# An Antibody Against an ABM Domain

How does an antibody grip a site where greasy side chains lie beside a glycine-rich strand that offers mostly backbone, with charged residues at either end? That is the problem posed by this ABM domain-containing protein. All structures and binding outcomes here are computed, and none is measured.

Target: MTFANVGTLGVKPGHRDEVVAILTRRSTDLDGAGCLSYEVGVSDEHPDTVFVSELWVSAEAHQSSLQLASVQSAIKEAMPLLSGEMGGNRFEVVGSPLRN

Starting antibody Fv: VH: QVQLVQSGAEVKKPGASVKVSCKASGYTFTDSYINWVRQAPGQGLEWMGWIDPEEGEPDYAQKVQGRVTMTADTSTSTAYMDLRSLRSDDTAVYYCARSAEWNLIIFINVWGQGTTVTVSS VL: DIVMTQTPLSLSVTPGQPASISCKSSQSLLYDEDFSFLYWYLQKPGQPPQLLIYEISVQKSGVPDRFSGSGSGTDFTLKISRVEAEDVGIYYCMQSLNGRLTFGQGTKVEIK

Here is the predicted structure of the unmutated complex.
Amino acid sequence: MTFANVGTLGVKPGHRDEVVAILTRRSTDLDGAGCLSYEVGVSDEHPDTVFVSELWVSAEAHQSSLQLASVQSAIKEAMPLLSGEMGGNRFEVVGSPLRN
Amino acid sequence: QVQLVQSGAEVKKPGASVKVSCKASGYTFTDSYINWVRQAPGQGLEWMGWIDPEEGEPDYAQKVQGRVTMTADTSTSTAYMDLRSLRSDDTAVYYCARSAEWNLIIFINVWGQGTTVTVSS
Amino acid sequence: DIVMTQTPLSLSVTPGQPASISCKSSQSLLYDEDFSFLYWYLQKPGQPPQLLIYEISVQKSGVPDRFSGSGSGTDFTLKISRVEAEDVGIYYCMQSLNGRLTFGQGTKVEIK
């Protein structure tokens, strides 16, 4: 079942662009790990927040991706830049008007 | 503003039960685990367990296993901790606390104000 | 459960002098050799605890630079380079390795 992980990461003031750069790094590892989409967003109304929207072929594929060196490297590099505020939801995708 | 607001102080006799409430606001209640941590007078912090409000599944510390029930009511964004068969050494301040989680990182980032429970004969 | 042992349990420090707090875990806190699940909290008098440091050494936003954390495996240290009056309180280490949280006994820091 397609799995979604949608959330927010609080960043330390002035570090949003750095976190975005880390999280938008090109990665061939995610394509092969069952990641269907990985979007990183910003909003002027939330200058210290990075938004993340992920789709995976399954929850198991997402959990397994945490063992990838590229994923662990991104987490290690971003972690010092985060404020400690985090939020979001994980959910099972039940359909889409744009795909089967 | 993320807030956890707890119910008021309780005075109980040994053998009674106490139920502490923790109302969450400022975030989506089902996004985070709610922990319960207590602190006896002059003592350190003791983790009692946590609950996932989305699934309603608690995990309890060994020391309180069998005497505690943790629940969550998603319609009111309120977590509850029910401690039964109270003893005098259950006298403590009881905190609810929200966990933050990002992939491999899990920690408590927001604390309630605490609820004093006094157990005396 | 993982036991967290802090030393000392109490510190009396002259203002402006350094302080050092040790935390030892009963088992390694490393996950897959890259991450450790160790955190430091401060409980100021009459307040709930507050996070100071996560992942061994990363300061939470707003924490003064005089606080630093270090360590690995089973041995961790919190240092305060110059203790100020506002630093008074009880410091706790905490681990979350197996999804079950445990705290050290606490270290009370006072100004003498």
């Amino acid at each position: 079942m397609t799995f979604a992980n949608v959330g927010t990461l609080g960043v330390k003031p002035g570090h949003r662009d750095e976190v975005v750069a880390i999280l938008t790094r090109r990665s061939t590892d995610l394509d092969g790990a069952g990641c269907l989409s990985y979007e990183v967003g910003v909003s002027d109304e939330h200058p210290d927040t990075v938004f993340v929207s992920e789709l995976w072929v399954s929850a198991e594929a997402h959990q397994s991706s945490l063992q990838l060196a590229s994923v662990q490297s991104a987490i290690k590099e971003a972690m010092p830049l985060l404020s400690g505020e985090m939020g979001g939801n994980r959910f099972e995708v039940v359909g889409s008007p744009l795909r089967n | 503003q993320v807030q956890l607001v707890q119910s008021g102080a309780e005075v109980k006799k040994p053998g009674a039960s106490v139920k502490v409430s923790c109302k969450a606001s400022g975030y989506t209640f089902t996004d985070s685990y709610i922990n319960w941590v207590r602190q006896a007078p002059g003592q350190g912090l003791e983790w009692m367990g946590w609950i996932d409000p989305e699934e309603g599944e608690p995990d309890y510390a060994q020391k309180v296993q069998g005497r505690v029930t943790m629940t969550a009511d998603t319609s009111t964004s309120t977590a509850y901790m029910d401690l039964r068969s109270l003893r005098s050494d259950d006298t403590a301040v009881y905190y609810c606390a929200r966990s933050a989680e990002w992939n491999l990182i899990i920690f408590i980032n927001v604390w309630g104000q605490g609820t004093t429970v006094t157990v005396s004969s | 459960d993982i036991v967290m042992t802090q030393t000392p349990l109490s510190l009396s420090v002259t203002p402006g002098q350094p302080a050092s707090i040790s935390c030892k875990s009963s088992q390694s806190l490393l996950y897959d050799e890259d991450f450790s699940f160790l955190y430091w909290y401060l409980q100021k008098p009459g307040q709930p605890p507050q996070l100071l440091i996560y992942e061994i050494s990363v300061q939470k936003s707003g924490v003064p630079d005089r606080f630093s954390g270090s360590g690995s495996g089973t041995d961790f240290t919190l240092k305060i380079s110059r203790v100020e009056a506002e630093d008074v309180g009880i410091y706790y280490c905490m681990q979350s390795l197996n999804g079950r949280l445990t705290f050290g006994q606490g270290t009370k820091v006072e100004i003498k």

H: and L: mark the binder's heavy and light chains, and target residues have no prefix. Numbering is sequential along each chain.

Initially, H:Trp102 in CDR-H3 rests against Leu9, Ile75, Leu82 and Met86. CDR-H1 meets the strand at Gly88 and Asn89, while the light chain covers helical residues including Gln72 and Met79. Each variant is built on the best design so far, called the reference, and compared with it.

## The strand and the charges around the site

Is the variant with H:D31S, H:E54Q and L:V58N going to bind worse? No, it is predicted to bind better and becomes the reference. H:Asp31 only lay against the strand, whereas H:Ser31 pairs backbone to backbone with Gly88. H:Glu54 grazed Arg90, whereas H:Gln54 hydrogen-bonds to Asn89 and the Arg90 backbone. L:Asn58 keeps valine's contacts with Met79 and Pro80. The strand bonds plausibly help, though no edit is isolated.

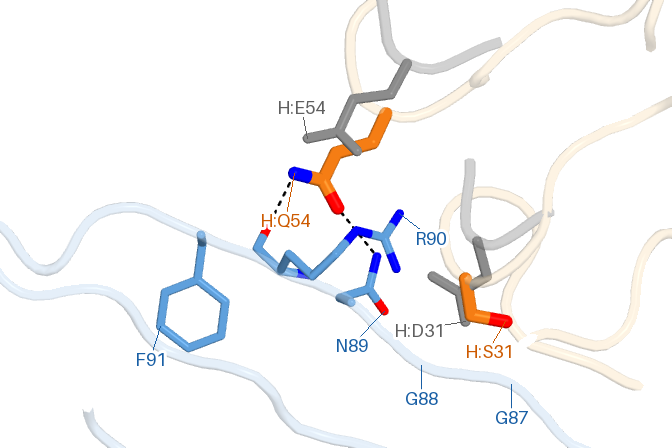
H:D31S and H:E54Q, with old side chains gray and new ones orange, beside target residues Gly87 to Phe91 in blue. Throughout, dashed lines are the polar contacts of just the one model drawn; only those that persist from model to model count as bonds in the text.

Does the variant with H:R98W and H:L104I hold on more tightly? Seemingly not; its predicted grip loosens, and the reference stays. H:Arg98 formed a salt bridge with Glu85, and H:Leu104 touched Leu66. Tryptophan cannot replace that charge, but with no reliable structure for the variant, this explanation is tentative.

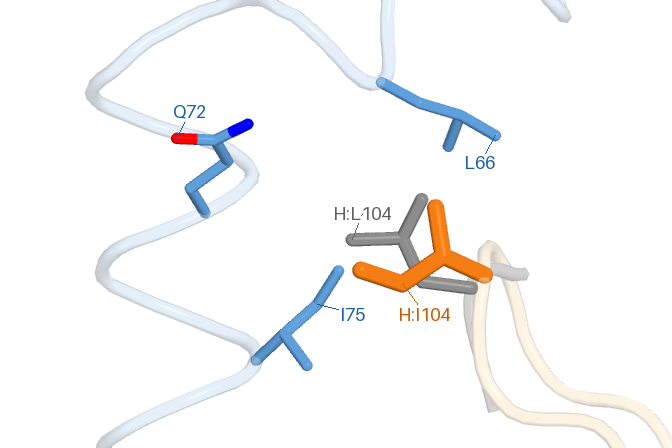
H:L104I near Leu66, Gln72 and Ile75.

Do H:E101K and L:D34V leave binding better or worse? Better, by prediction, and both carry forward. L:Asp34 only skimmed Gln72 and Lys76; valine packs against both and bonds through its backbone to Lys76. H:Lys101 replaces a salt bridge to Arg90 with a nearby like charge, which by itself does not explain a gain.

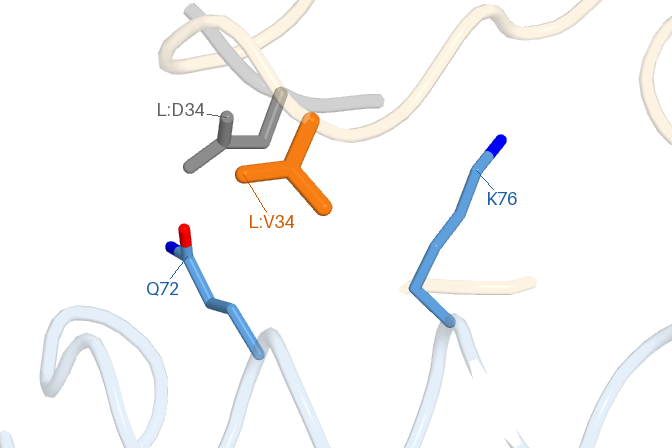
L:D34V beside Gln72 and Lys76.

## CDR-H3 and its neighboring loops

True or false: H:S32H with H:N103P makes a weaker binder? True, far weaker in the prediction, so the pair is dropped. H:Ser32 grazed Met86 and Gly87, and H:Asn103 lay against Leu66 and Ile75. Proline may distort CDR-H3 by restricting its backbone, but the new contacts are uncertain.

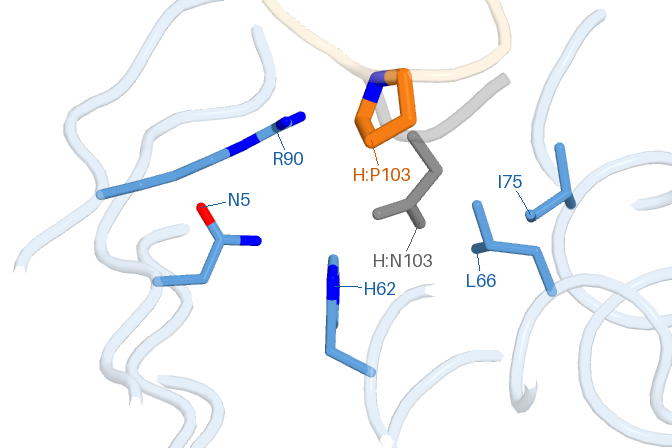
H:N103P near Asn5, His62, Leu66 and Ile75.

What happens when H:S32H comes with H:E55D and H:L104F? Predicted binding improves, giving a new reference. H:His32 turns serine's glancing touch into packing on Met86 and Gly87 and a hydrogen bond to the Met86 backbone. H:Phe104 stays on Leu66, and H:Asp55, like the glutamate, has no lasting contact. H:Lys101 also gains strand bonds. Histidine is evidently tolerated, which casts suspicion on the earlier proline.

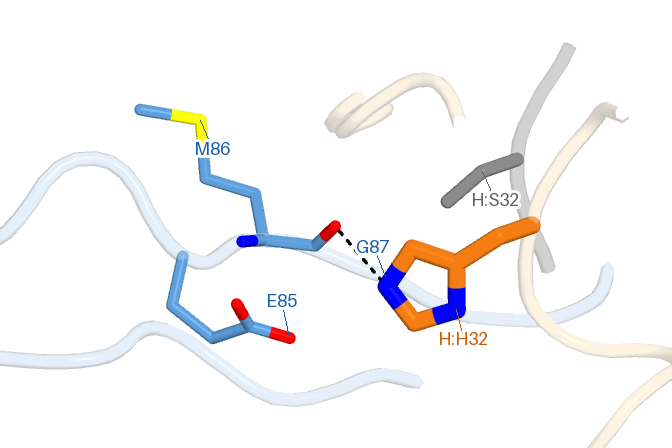
H:S32H beside Glu85, Met86 and Gly87.

Is the variant with H:A100D, H:K101E and H:N103G going to bind worse? Yes, much worse as modelled, and it is set aside. H:Asp100 hardly reaches Met86, where alanine packed. H:Glu101 loses lysine's bonds to the backbone from Met86 to Gly88, and H:Gly103 loses asparagine's bonds to Asn5 and His62. The loop appears to lose several anchors together.

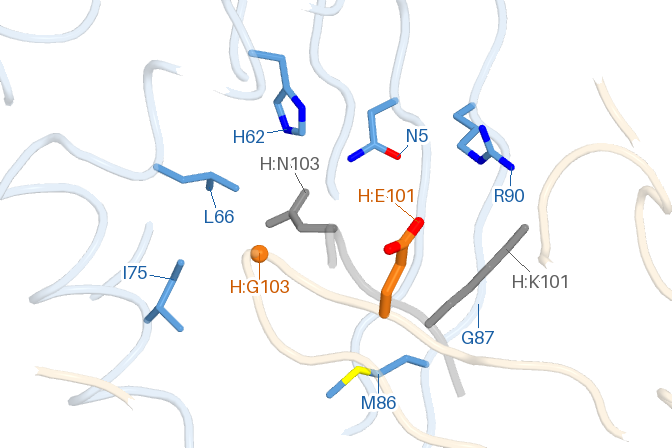
H:N103G and H:K101E with Asn5, His62, Met86 and Arg90.

Do H:A100Y, L:D32Y and L:V34Q tighten the hold? Seemingly not; the computed grip loosens sharply, and none is kept. H:Ala100 sat against Met86, L:Val34 against Gln72, and L:Asp32 brushed Gln67 and Gln72. Tyrosine may be too bulky for alanine's place, although no dependable structure shows this.

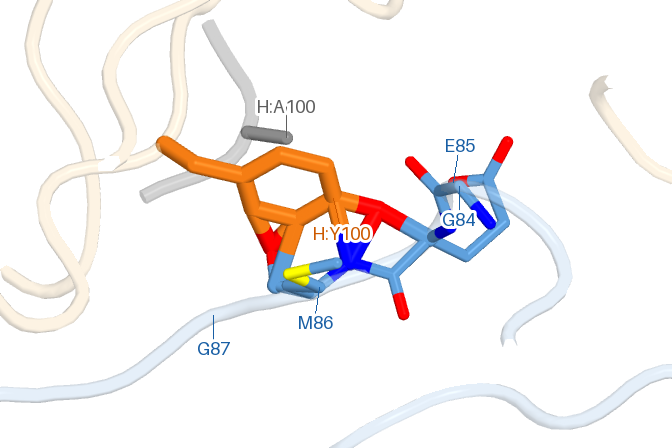
H:A100Y beside Gly84 to Gly87.

## CDR-H1, CDR-L1 and the strand pairing

Is binding better or worse with H:T30L, L:D32N and L:S36T? It is predicted to be better, and all three join the reference. H:Leu30 keeps threonine's backbone bond to Asn89, and neighboring H:Ser31 gains a bond to that residue. The L:Asn32 backbone bonds to Gln72, which aspartate only brushed. Neither L:Ser36 nor its replacement makes steady contact. Small loop adjustments may account for the gain.

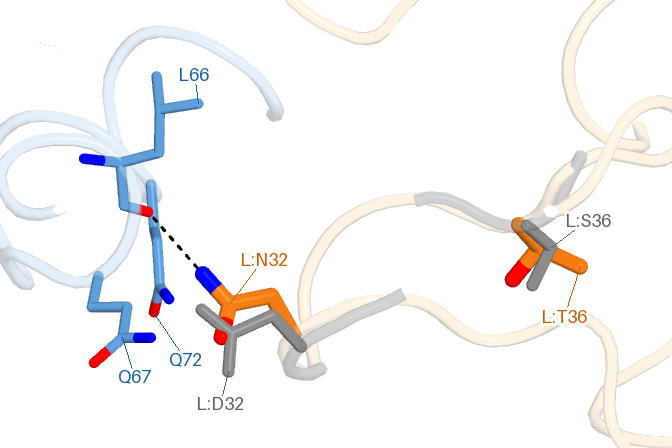
L:D32N and L:S36T with Leu66, Gln67 and Gln72.

True or false: H:L30F with L:V34Y weakens the binder? False; predicted binding barely shifts, and the reference stands. H:Phe30 retains the backbone bond to Asn89 and adds packing there. L:Tyr34 keeps Gln72 and Lys76, trades Ile75 for Ser73, and adds a backbone bond to Lys76. Extra contact need not mean a better design.

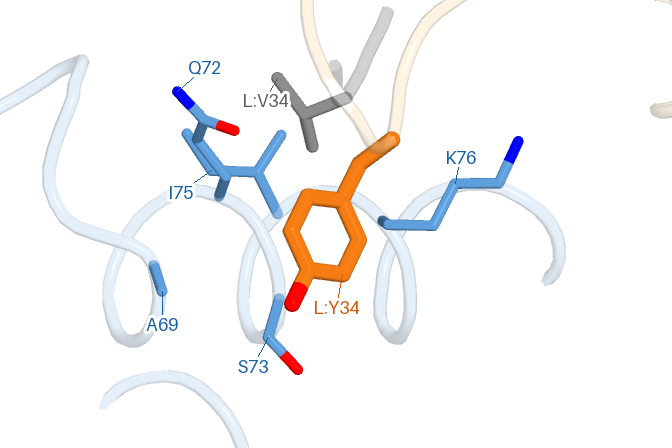
L:V34Y among Gln72, Ser73, Ile75 and Lys76.

What happens when the binder carries H:L30G and H:K101A? Binding is expected to deteriorate greatly, so both are discarded. H:Gly30 still bonds to Asn89, and H:Ala101 pairs with Met86 and Gly87 instead of Met86 and Gly88. H:Ser31 loses its Asn89 bond, but these modest changes do not readily explain so large a drop.

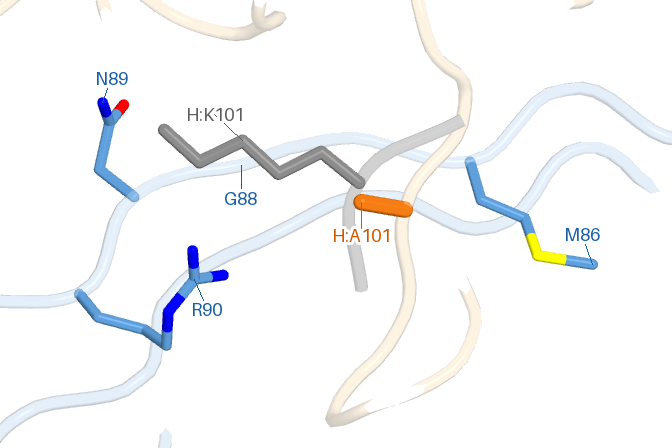
H:K101A near Met86, Gly88, Asn89 and Arg90.

## Around the loop from Leu82 to Glu85

Is the variant with H:N109D, L:Y31R and L:N58Y going to bind worse? Yes, far worse by prediction, and the reference is unchanged. H:Asp109 loses asparagine's bond to the Gly84 backbone and brings a negative charge near Glu85, perhaps explaining why the H:Arg98 salt bridge disappears. L:Arg31 grazes Gln63 rather than Leu66, while L:Tyr58 adds Pro80 to the existing Met79 contact.

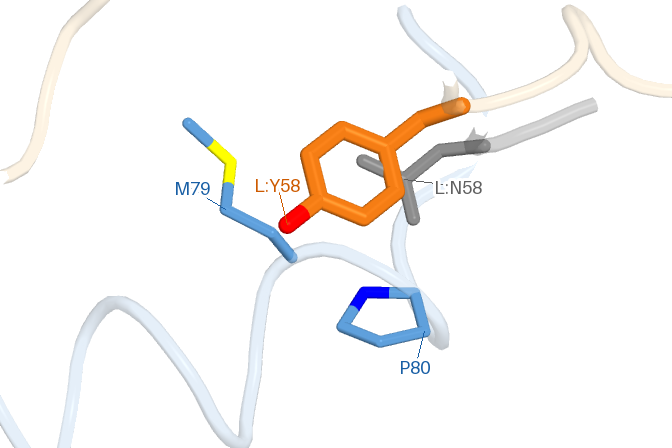
L:N58Y beside Met79 and Pro80.

Does the variant with H:Q54D, H:K101L and H:F107H hold on more tightly? Seemingly not; its modelled grip is much looser, and it is dropped. The edits touch H:Gln54's bonds to Asn89 and Arg90, H:Lys101's strand pairing, and H:Phe107's packing against Gly84 and Met86. The variant cannot be placed reliably, so any of them could be responsible.

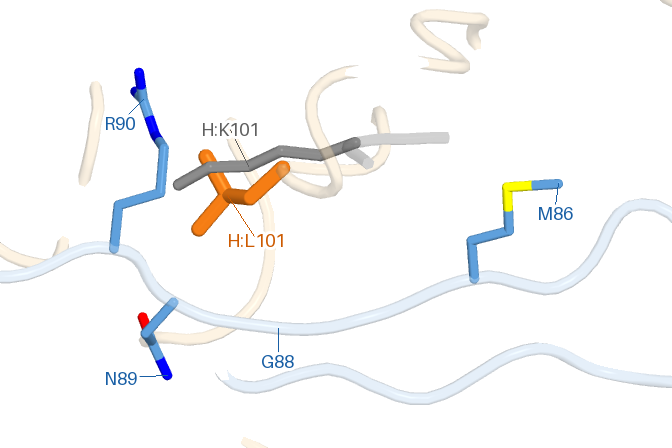
H:K101L with Met86, Gly88, Asn89 and Arg90.

Do H:R98G and L:N32S leave binding better or worse? Far worse, as computed, and neither is retained. Glycine removes the salt bridge to Glu85, which L:Lys60 takes up instead. L:Ser32 bonds to Gln67 in place of asparagine's backbone bond to Gln72. Both replacements of H:Arg98 accompany losses, suggesting that its bridge matters.

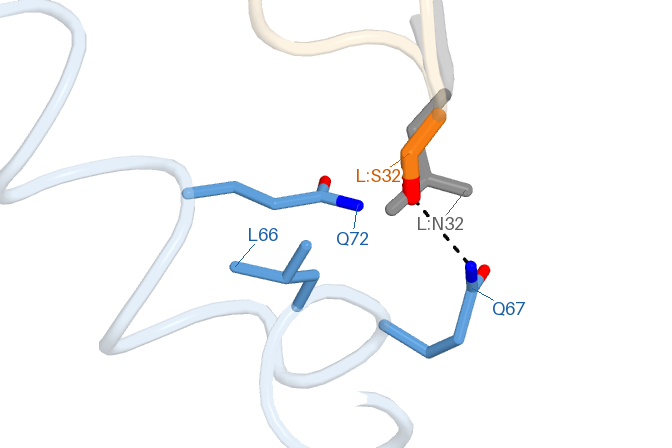
L:N32S near Leu66, Gln67 and Gln72.

True or false: H:I105R with L:Y54M makes a weaker binder? False, it is predicted to be stronger and becomes the reference. H:Arg105 lies against Met86, as isoleucine did. In the framework, L:Met54 keeps tyrosine's packing on Met79 and Gly84, but gives up contact with Leu82 and Ser83 and hydrogen bonds to the Met79 and Leu82 backbone. The contacts leave this gain unexplained.

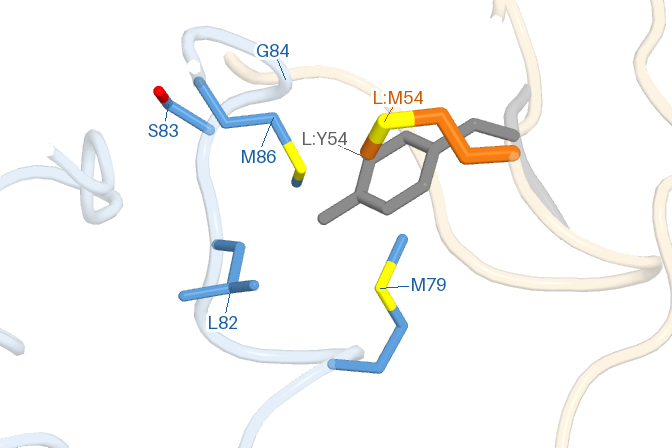
L:Y54M beside Met79, Leu82, Ser83 and Gly84.

## The sheet near Asn5 and the edges of the site

What happens with H:N103L and H:V110K? Predicted binding deteriorates steeply, so the reference stays. H:Leu103 exchanges hydrogen bonds to Asn5 and His62 for packing against Ile75. H:Lys110, like valine, makes no stable contact. Losing the polar bonds is a plausible cause, though the lysine could disturb the antibody itself.

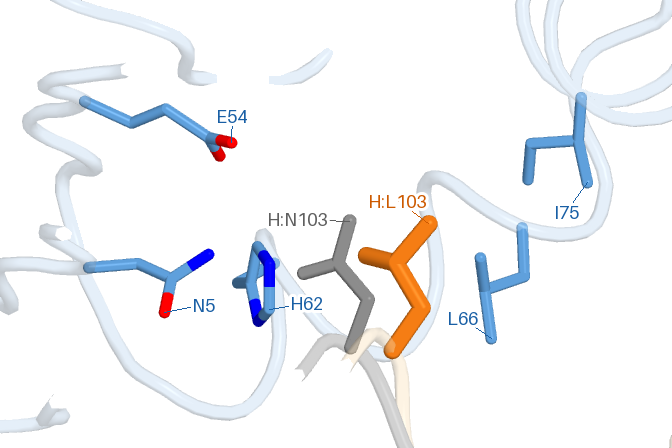
H:N103L among Asn5, His62, Leu66 and Ile75.

Is the variant with H:Q54T, L:M54N and L:S61E going to bind worse? Yes, the prediction is much worse, and none carries forward. H:Gln54 reached Asn89 and Arg90, L:Met54 covered Met79 and Gly84, and L:Ser61 paired with the Ser83 backbone. No trustworthy arrangement emerges, but threonine, like aspartate earlier, may be too short to stand in for glutamine.

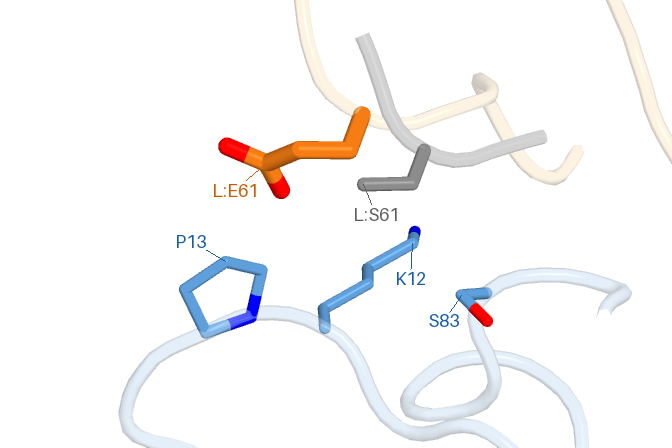
L:S61E near Lys12, Pro13 and Ser83.

Do H:S31W, H:F107Y and L:V34T give a tighter hold? Seemingly not; the predicted grip slackens greatly, and the reference remains. H:Trp31 spreads onto Val6, Gly7 and Thr8 but loses serine's Asn89 bond. H:Tyr107 adds a bond to the Gly84 backbone, and L:Thr34 bonds to Gln72 while leaving Leu66 and Ile75. H:Trp102 loses Asn5, Val6 and Gly7, so the two tryptophans may compete for space.

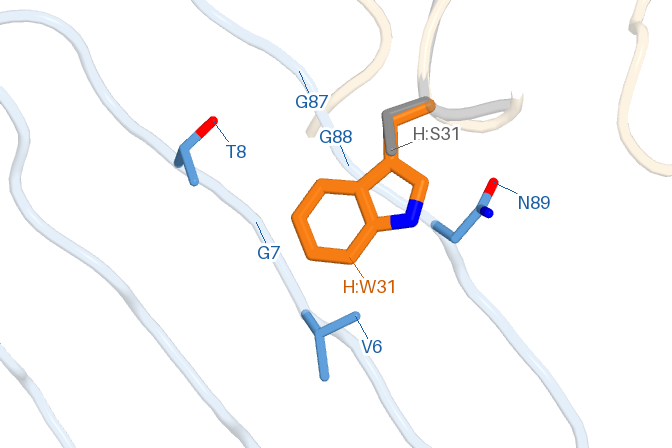
H:S31W with Val6, Gly7, Thr8, Gly88 and Asn89.

## The whole interface

The best design is the reference formed by adding H:I105R and L:Y54M, and it is predicted to bind far better than the starting antibody.

Its sequence: VH: QVQLVQSGAEVKKPGASVKVSCKASGYTFLSHYINWVRQAPGQGLEWMGWIDPQDGEPDYAQKVQGRVTMTADTSTSTAYMDLRSLRSDDTAVYYCARSAKWNFRIFINVWGQGTTVTVSS VL: DIVMTQTPLSLSVTPGQPASISCKSSQSLLYNEVFTFLYWYLQKPGQPPQLLIMEISNQKSGVPDRFSGSGSGTDFTLKISRVEAEDVGIYYCMQSLNGRLTFGQGTKVEIK

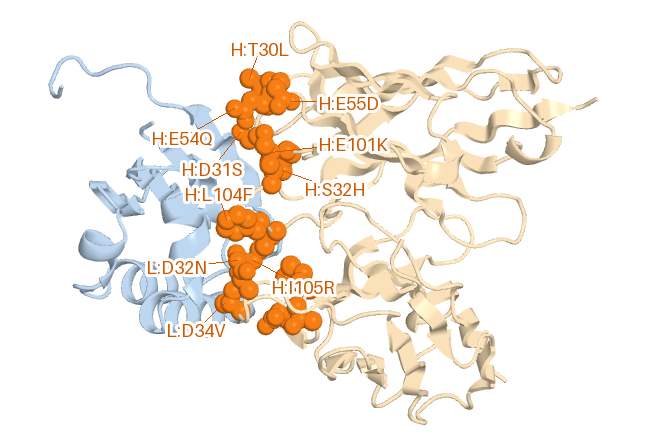
The final complex, with the target pale blue, the binder pale orange, and side chains that differ from the start as orange spheres.

So what does this target want? The predictions favor hydrogen bonding along Met86 to Arg90, supplied by small H:Ser31, polar H:His32 and H:Gln54, and the backbones of H:Leu30 and H:Lys101. They favor small H:Ala100 and aromatic H:Trp102 and H:Phe107 around Met86, a positive H:Arg98 opposite Glu85, and neutral amides at H:Asn103 and H:Asn109. Against the helices, they favor hydrophobic side chains such as H:Phe104, L:Val34, L:Phe35 and L:Met54.

They argue against adding acids to CDR-H3, shortening H:Gln54, replacing H:Arg98 or H:Asn103, and crowding H:Trp102. Because every variant combines edits, each of these preferences remains an inference.